# Shaping a nanobody against a Bet v I/Major latex protein domain

The starting design is a nanobody that sits against a Bet v I/Major latex protein domain-containing protein, using all three of its binding loops (CDRs).

Target sequence: MGVTCFSQEFTTSVAPSRMFKALILDSHNLIPKIVPQGIKSIEFVEGDGGGHFKYLKHRINALDIENLVYKYTLTEGDVIFDRVEKVVYEVKFETTGAGGCICKMTREYHAKGDVELRDEDIKQGKDKAMGLYKVVEEYLLANPNVYA

Starting nanobody: QVQLVESGGGSVQAGGSLRLSCAASGSTSSTFLYGWFRQAPGKEREGVAALNMKLGTAYYADSVKGRFTVSLDNAKNTVYLQMNSLKPEDTALYYCAARTTIPLYAGWEKGYDYWGQGTQVTVSA

Predicted structure:
Amino acid sequence: MGVTCFSQEFTTSVAPSRMFKALILDSHNLIPKIVPQGIKSIEFVEGDGGGHFKYLKHRINALDIENLVYKYTLTEGDVIFDRVEKVVYEVKFETTGAGGCICKMTREYHAKGDVELRDEDIKQGKDKAMGLYKVVEEYLLANPNVYA
Amino acid sequence: QVQLVESGGGSVQAGGSLRLSCAASGSTSSTFLYGWFRQAPGKEREGVAALNMKLGTAYYADSVKGRFTVSLDNAKNTVYLQMNSLKPEDTALYYCAARTTIPLYAGWEKGYDYWGQGTQVTVSA
Repeated sequence: MGVTCFSQEFTTSVAPSRMFKALILDSHNLIPKIVPQGIKSIEFVEGDGGGHFKYLKHRINALDIENLVYKYTLTEGDVIFDRVEKVVYEVKFETTGAGGCICKMTREYHAKGDVELRDEDIKQGKDKAMGLYKVVEEYLLANPNVYA
Repeated sequence: QVQLVESGGGSVQAGGSLRLSCAASGSTSSTFLYGWFRQAPGKEREGVAALNMKLGTAYYADSVKGRFTVSLDNAKNTVYLQMNSLKPEDTALYYCAARTTIPLYAGWEKGYDYWGQGTQVTVSA
């Protein structure tokens, strides 16, 4: 019954299309290469029992390459899914007008029954997302030809 | 529902070439990655190559990089694996696979939903 929504933004000088390609279209390839330890723990859904690496399955709700929008739903994942039945994510990449990007991230947490989400669970998710975006930004600035 | 049918396997001497084909049918417009996998006797199945249908880029295992090329004939919905400079170590049953989801940060080698039956490649010394 309970739905909690929040959003956050990341602003960068990297062009919107480059951010979209890195974080959405090529994320499965790029992210493990540049942040293997922390990101791999986010991807754990299924595994070989002895491995430390699992992946998340999600439903694509919308992938709009022209407008740089991606909306998807996760129904399983890390410990937050002890409290939620699903999380609906949306990310939108917009120009700053100077060639950079404003990355707008929105999350809808659908709580199980009448369980309430804790502020620290939400904060941890927000901090992890900002950290990921920062690492991707640093990589793309250091590698100007990637996704150009 | 995506159906995948591989062909083009066979026997070849080391240094030779083969081209594998994977005919895709059904609801193919939703495919995010097409991948090639292989399994040698007594070994785990491993990823060989994949094609990102949204970026048009290809991914390769280190063991085949520079020797294998993945490509697409969009009009025929057919994915190819061109295998050059074949080695006995390349002997395996080769599978085509399709992934219709984007499992974030899982790598290109995982999360494939649909699989073909496989085609045998044998490389003699």

Numbering is sequential along each chain and follows no antibody scheme. All structures and effects on binding here are computed predictions, not laboratory measurements.

Phe32 of CDR1 and Asn52, Lys54, Leu55 and Tyr59 of CDR2 gather around a helical stretch of the target, from Lys21 to Asn29. CDR3 spreads from target His28 to strand residues His58 and Tyr70 and loop residue Tyr55. Each trial mutates the baseline, meaning the best design so far, and is compared with it.

## The helical patch and its neighbours

Trial 1. Binder Leu33 grazes target His28, Tyr105 lies against target Ile31, Ile39, Glu43 and Leu132, and Gly107 shares a backbone hydrogen bond with His28. What does L33F/Y105P/G107S do?

Result: It ranks far lower, with no reliable pose. Proline removes an aromatic ring and serine restricts backbone freedom, so either could unsettle CDR3, but no mutation can be singled out.

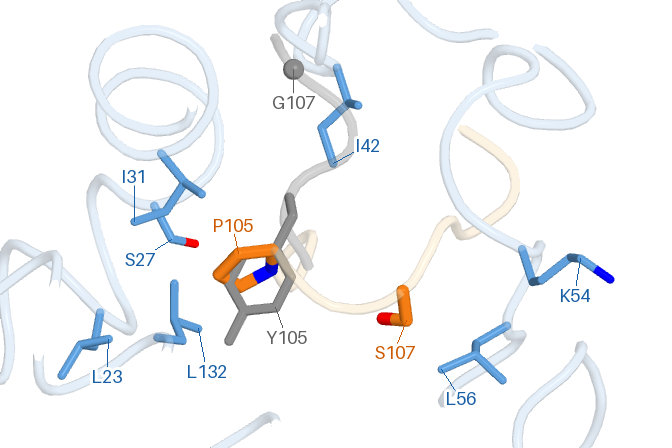
Y105P/G107S near target Ser27, Ile31 and Leu132, with old side chains gray, new ones orange and target residues blue. Only one of the repeated predictions is pictured each time, with dashes for its possible hydrogen bonds; the description keeps to bonds found in a majority of the models.

Trial 2. Binder Phe32 rests on target Leu25 and His28, and Lys54 on target Leu25 and Ile65. How does F32I/K54H/Y105L fare, which also replaces the ring beside target Ile31?

Result: The variant underperforms in silico and cannot be placed with confidence. Isoleucine and leucine are hydrophobic, but may not cover the surface that the rings did; the histidine could also contribute.

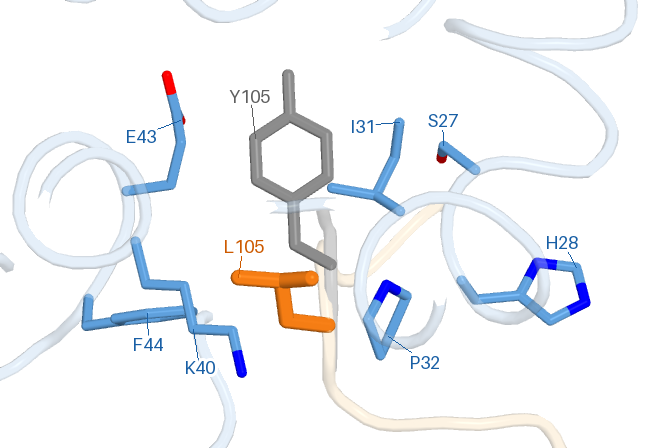
Y105L with target Ser27, His28, Ile31 and Phe44.

Trial 3. Binder Tyr59 hydrogen-bonds to target Asp26 and His28 and leans on Asn29, while Leu104 meets target His58. What follows from Y59H/L104P/G107Y, which also replaces the glycine bonded to His28?

Result: This set is expected to reduce affinity, and its pose is uncertain. Histidine may be too short to reproduce the tyrosine's bonds, and both CDR3 mutations could distort the loop.

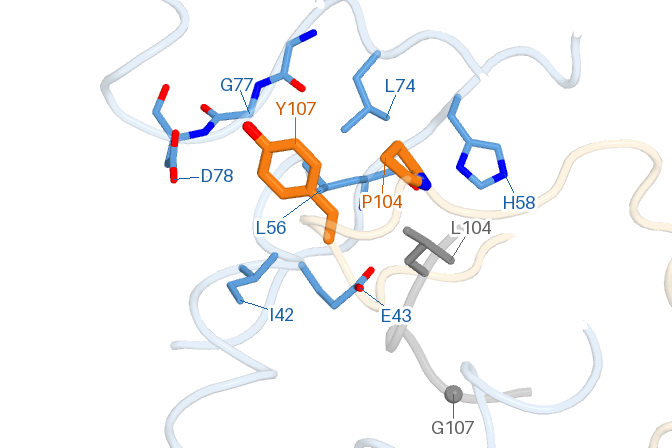
L104P/G107Y laid onto the baseline pose, near target Glu43, Leu56 and His58.

Trial 4. Binder Ile102 touches target Tyr70 and bonds through its backbone to His58, and Pro103 meets target Tyr55. What if F32Y/I102V/P103Y changes both, along with the ring on target Leu25 and His28?

Result: It ranks lower, without a dependable pose. The mutations at 32 and 102 are chemically modest, and losing proline might loosen CDR3, though their effects cannot be separated.

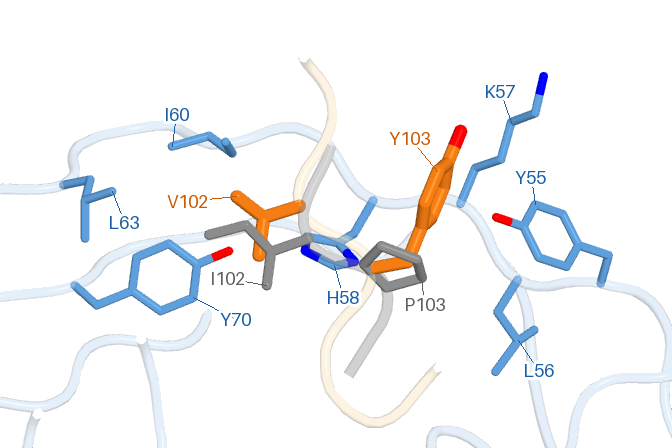
I102V/P103Y with target Tyr55, His58 and Tyr70.

## Between target Tyr55 and His28

Trial 5. Binder Ala106 and Lys110 both lie against target Tyr55, while Arg99 only brushes His28. Where does R99S/A106P/K110G land?

Result: It underperforms the baseline in silico, and no clear binding mode emerges. Stiffening the loop at one point while freeing it at another may change its shape.

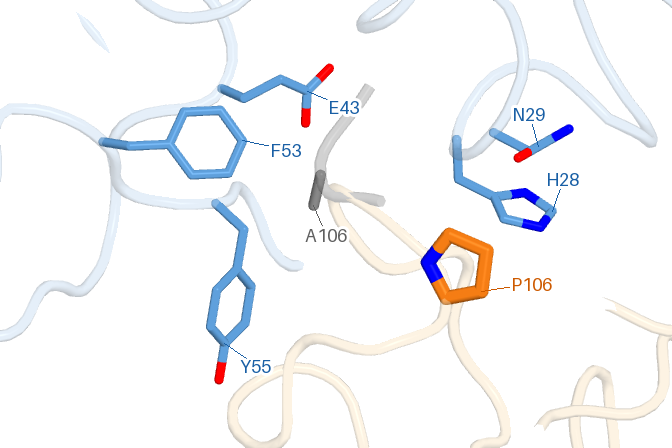
A106P laid onto the baseline pose, near target Glu43, Phe53 and Tyr55.

Trial 6. Binder Ala106 offers target Tyr55 only a methyl group. What happens when A106R alone makes that side chain long and positively charged?

Result: The mutation is expected to reduce affinity. Arg106 still meets target Tyr55, binder Pro103 gains target His28, and Tyr105 trades target Glu43 for Phe44. These contacts do not explain the drop.

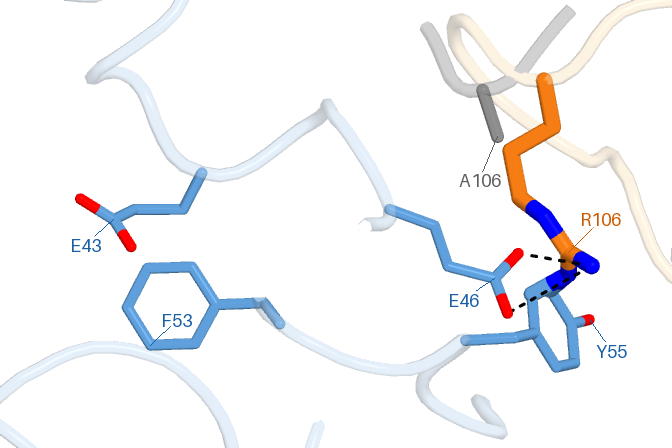
A106R with target Glu43, Glu46, Phe53 and Tyr55.

Trial 7. Binder Leu33 and Gly111 lightly touch target His28 and Tyr55 respectively, and Tyr59 bonds to Asp26 and His28. What would you expect of L33H/Y59E/G111A?

Result: It ranks far lower, with no trustworthy pose. Repulsion between the new glutamate and target Asp26 is one plausible cause, as is the loss of the tyrosine ring.

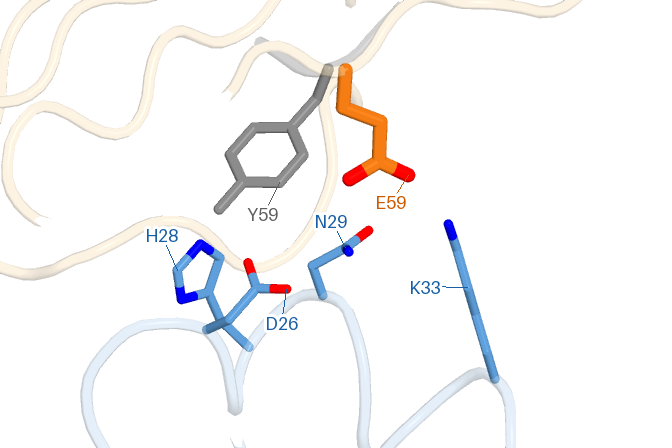
Y59E laid onto the baseline pose, near target Asp26, His28 and Asn29.

Trial 8. Binder Leu55 nestles against target Lys21, Leu25 and Asp26, with Tyr59 on target His28 and Tyr105 on Ile31 and Leu132. How does L55Y/Y59T/Y105S compare?

Result: It underperforms by a wide margin in silico, and its placement is unresolved. Threonine and serine keep a hydroxyl but probably lack the reach and packing surface of tyrosine.

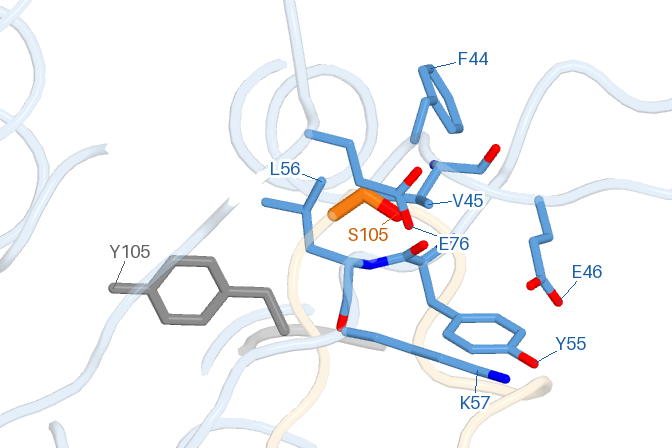
Y105S laid onto the baseline pose, near target Phe44, Val45 and Tyr55.

Trial 9. The baseline is still the starting design, with binder Ala106 against target Tyr55. What does A106F do?

Result: It ranks higher and becomes the baseline. Phe106 settles against target Phe44 instead of Tyr55, while binder Pro103 gains target His28 and Tyr105 loses Glu43. Those neighbouring changes also came with arginine, so the aromatic contact with Phe44 is the likelier source of this gain.

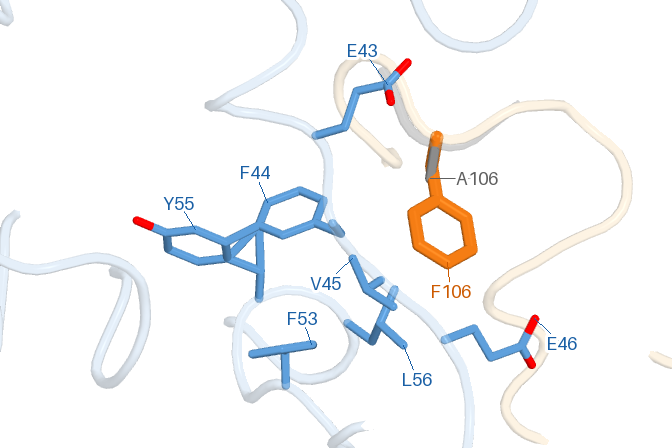
A106F with target Phe44, Phe53 and Tyr55.

Trial 10. With Phe106 carried forward, binder Leu33 now rests against target His28. How does L33F fare on its own?

Result: It is expected to reduce affinity. Phe33 still meets His28, but the pose shifts, suggesting that the larger ring is accommodated at a cost to the fit elsewhere.

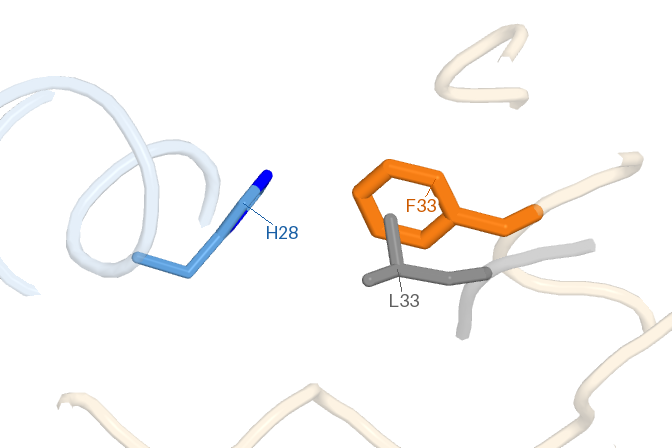
L33F beside target His28.

## The target's strands and the interface rim

Trial 11. In this baseline, binder Ile102 contacts target Ile24, Leu63 and Tyr70, Leu104 contacts Phe44 and Tyr72, and Thr100 skims Ile60. What comes of T100E/I102K/L104Q?

Result: The design ranks far lower and has no convincing pose. Charged and polar groups would probably have to shed water against this largely hydrophobic surface with little in return.

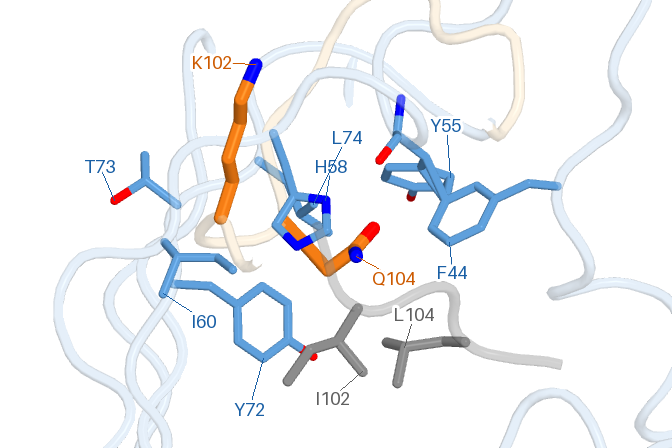
I102K/L104Q laid onto the baseline pose, near target Phe44, His58, Ile60 and Tyr72.

Trial 12. Binder Phe32 covers target Leu25 and His28, whereas Trp108 and Tyr112 only just reach target His28 and Glu46 respectively. What is the effect of F32L/W108S/Y112R?

Result: It is expected to reduce affinity greatly, and the pose is unreliable. Aromatic residues with little target contact may still support the loop's shape, although the mutation at 32 could equally be responsible.

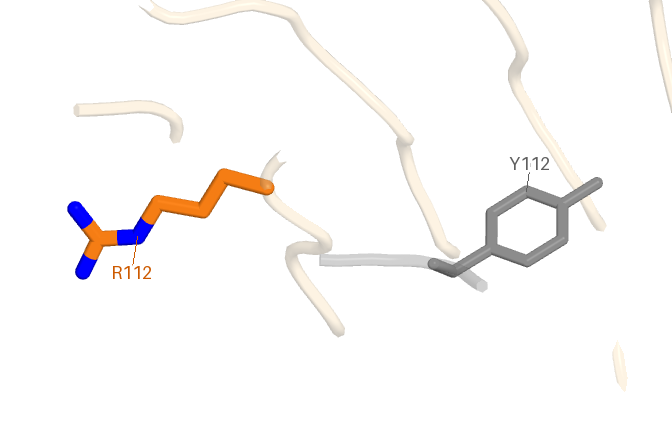
Y112R laid onto the baseline pose, with no target residue close enough to draw.

Trial 13. Binder Lys54 lies along target Leu25 and Ile65, Arg99 has no steady target partner, and Phe106 rests on target Phe44. Where does K54I/R99T/F106R rank?

Result: It outperforms the baseline in silico, and all three mutations are carried forward. Ile54 keeps the lysine's partners, Thr99 makes no steady contact, and Arg106 meets target Tyr55. The pose shifts, bringing binder Leu104 onto target Ile24 and Tyr105 onto Ser27.

Isoleucine plausibly suits the hydrophobic target pair Leu25 and Ile65 better than lysine does, but no variant isolates it. Arg106 ranked lower on its own in trial 6, so its value may depend on the other mutations, or they may simply outweigh its cost.

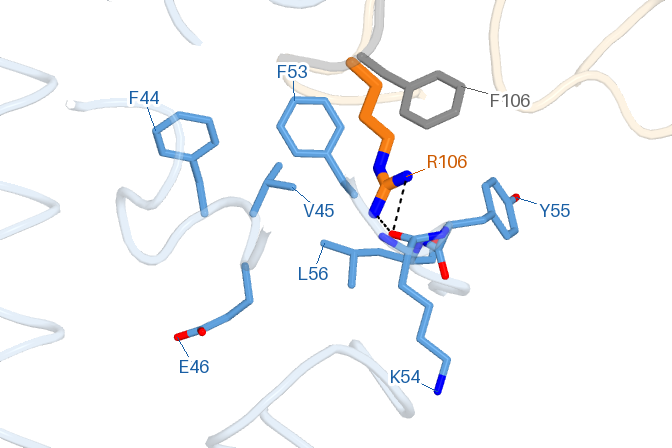
F106R with target Phe44, Glu46 and Tyr55.

## CDR2 and the middle of CDR3

Trial 14. Binder Leu104 now sits among target Ile24, Tyr70 and Tyr72. Binder Leu55 still touches target Lys21, Leu25 and Asp26, and Tyr59 bonds to Asp26 and His28. What does L55I/Y59K/L104Y bring?

Result: It ranks far lower, with no secure pose. Lysine might seem a good partner for Asp26, but it probably cannot replace a flat ring against His28. The other mutations may share the blame.

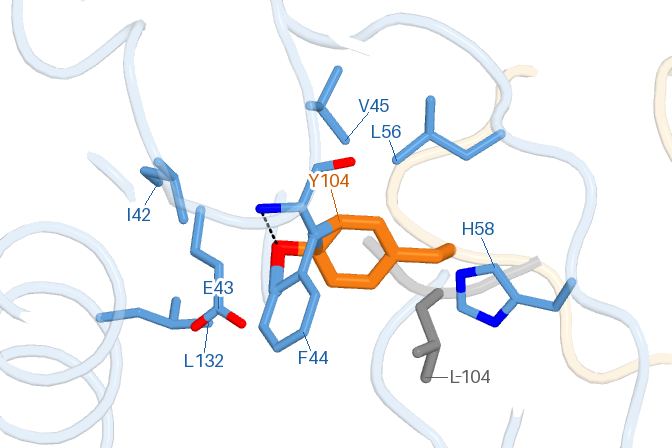
L104Y with target Phe44, Leu56 and His58.

Trial 15. What if L104Y is made alone, replacing only the binder leucine that touches target Ile24, Tyr70 and Tyr72?

Result: The variant underperforms in silico. Tyr104 lies against target Phe44 and His58 instead. Binder Ile102 exchanges target Ile24 and Leu63 for Ile60, and Tyr105 loses Ser27, although Arg106 gains a hydrogen bond to target Tyr55. Tyrosine seems too large for the leucine's niche, and the new bond apparently does not repay the lost packing. The larger drop in trial 14 suggests that its CDR2 mutations added a cost.

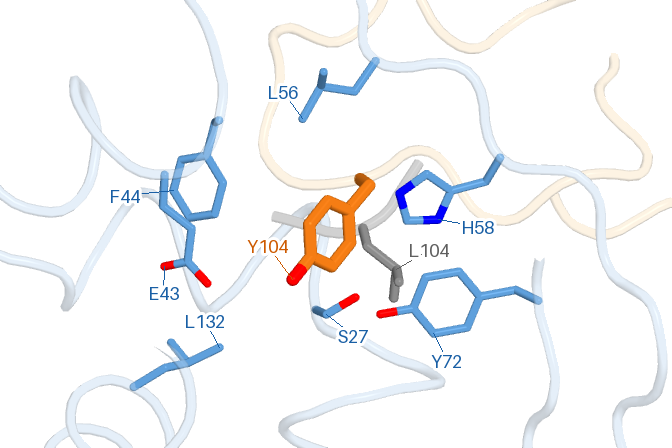
L104Y with target Phe44, His58 and Tyr72.

Trial 16. Binder Pro103 rests on target His28. How does the design respond to P103L?

Result: It ranks lower. Leu103 contacts target Arg59 in place of His28. Proline's ring may both fit against the histidine and hold the loop in shape between Ile102 and Leu104.

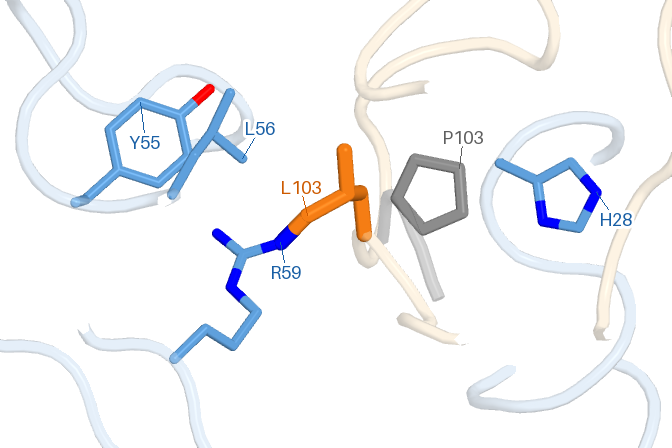
P103L with target His28, Tyr55 and Arg59.

Trial 17. Binder Tyr105 touches target Ser27, Ile31, Phe44, Val45 and Leu132, Arg106 meets target Tyr55, and Asp113 has no steady target contact. What does Y105W/R106W/D113W do?

Result: The combination is expected to reduce affinity. Trp105 retains only target Ile31 and Leu132, Trp106 moves to target Leu56, Trp113 reaches Tyr55, and binder Trp108 gains His28. Added contact at the edges may not make up for a poorer fit at 105, though the mutations were not tried separately.

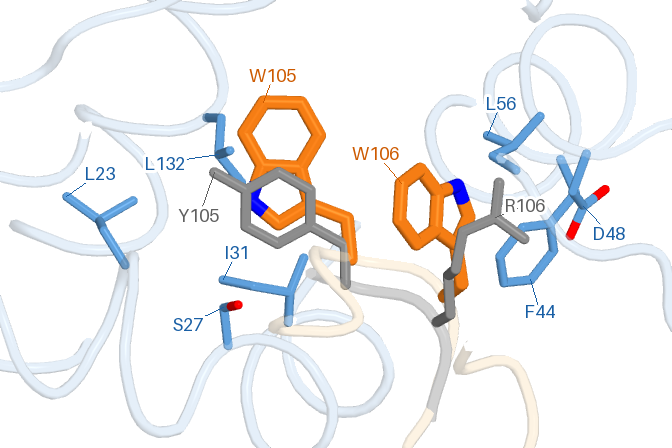
Y105W/R106W with target Ile31, Phe44, Leu56 and Leu132.

## The whole interface

The best design comes from trial 13 and differs from the start by K54I/R99T/A106R. It ranks far higher than the starting nanobody, and its interface is predicted with moderate confidence.

Final nanobody: QVQLVESGGGSVQAGGSLRLSCAASGSTSSTFLYGWFRQAPGKEREGVAALNMILGTAYYADSVKGRFTVSLDNAKNTVYLQMNSLKPEDTALYYCAATTTIPLYRGWEKGYDYWGQGTQVTVSA

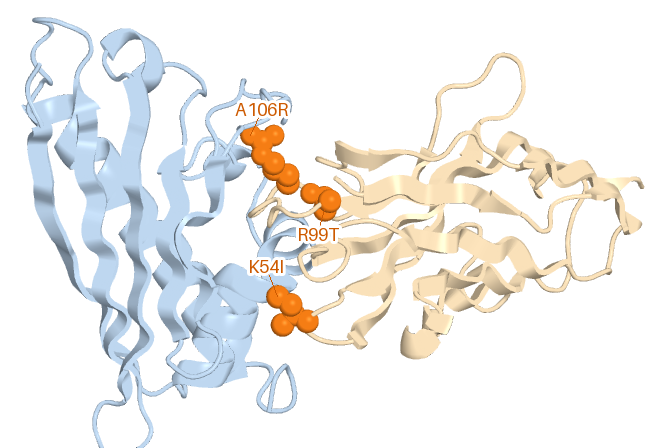
The final complex, with the target pale blue, the binder pale orange and the side chains that differ from the start as orange spheres.

On the target's helical patch, the predictions favor hydrophobic cover combined with hydrogen bonds. Binder Phe32, Ile54 and Leu55 surround target Leu25, and Asn52 bonds to its backbone. Binder Tyr59 bonds to target Asp26 and His28, and Gly107 pairs with the His28 backbone. Every variant replacing Phe32, Leu55, Tyr59 or Gly107 ranks lower, though always alongside other mutations.

In CDR3, they favor aliphatic Ile102 and Leu104 against target Ile24 and Tyr70, a proline between them, and Tyr105 spanning target Ile31, Phe44 and Leu132. Single mutations give the clearest support to Pro103 and Leu104, and to Leu33 in CDR1. Position 106 appears to depend on context: phenylalanine is expected to enhance affinity alone, whereas arginine ranks higher only in the company of Ile54 and Thr99.

The predictions disfavor extra bulk at binder positions 33 and 104 and, less certainly, charged or polar groups at 102 and 104, new prolines in CDR3, and stripping the aromatic rings from 32, 59 and 105.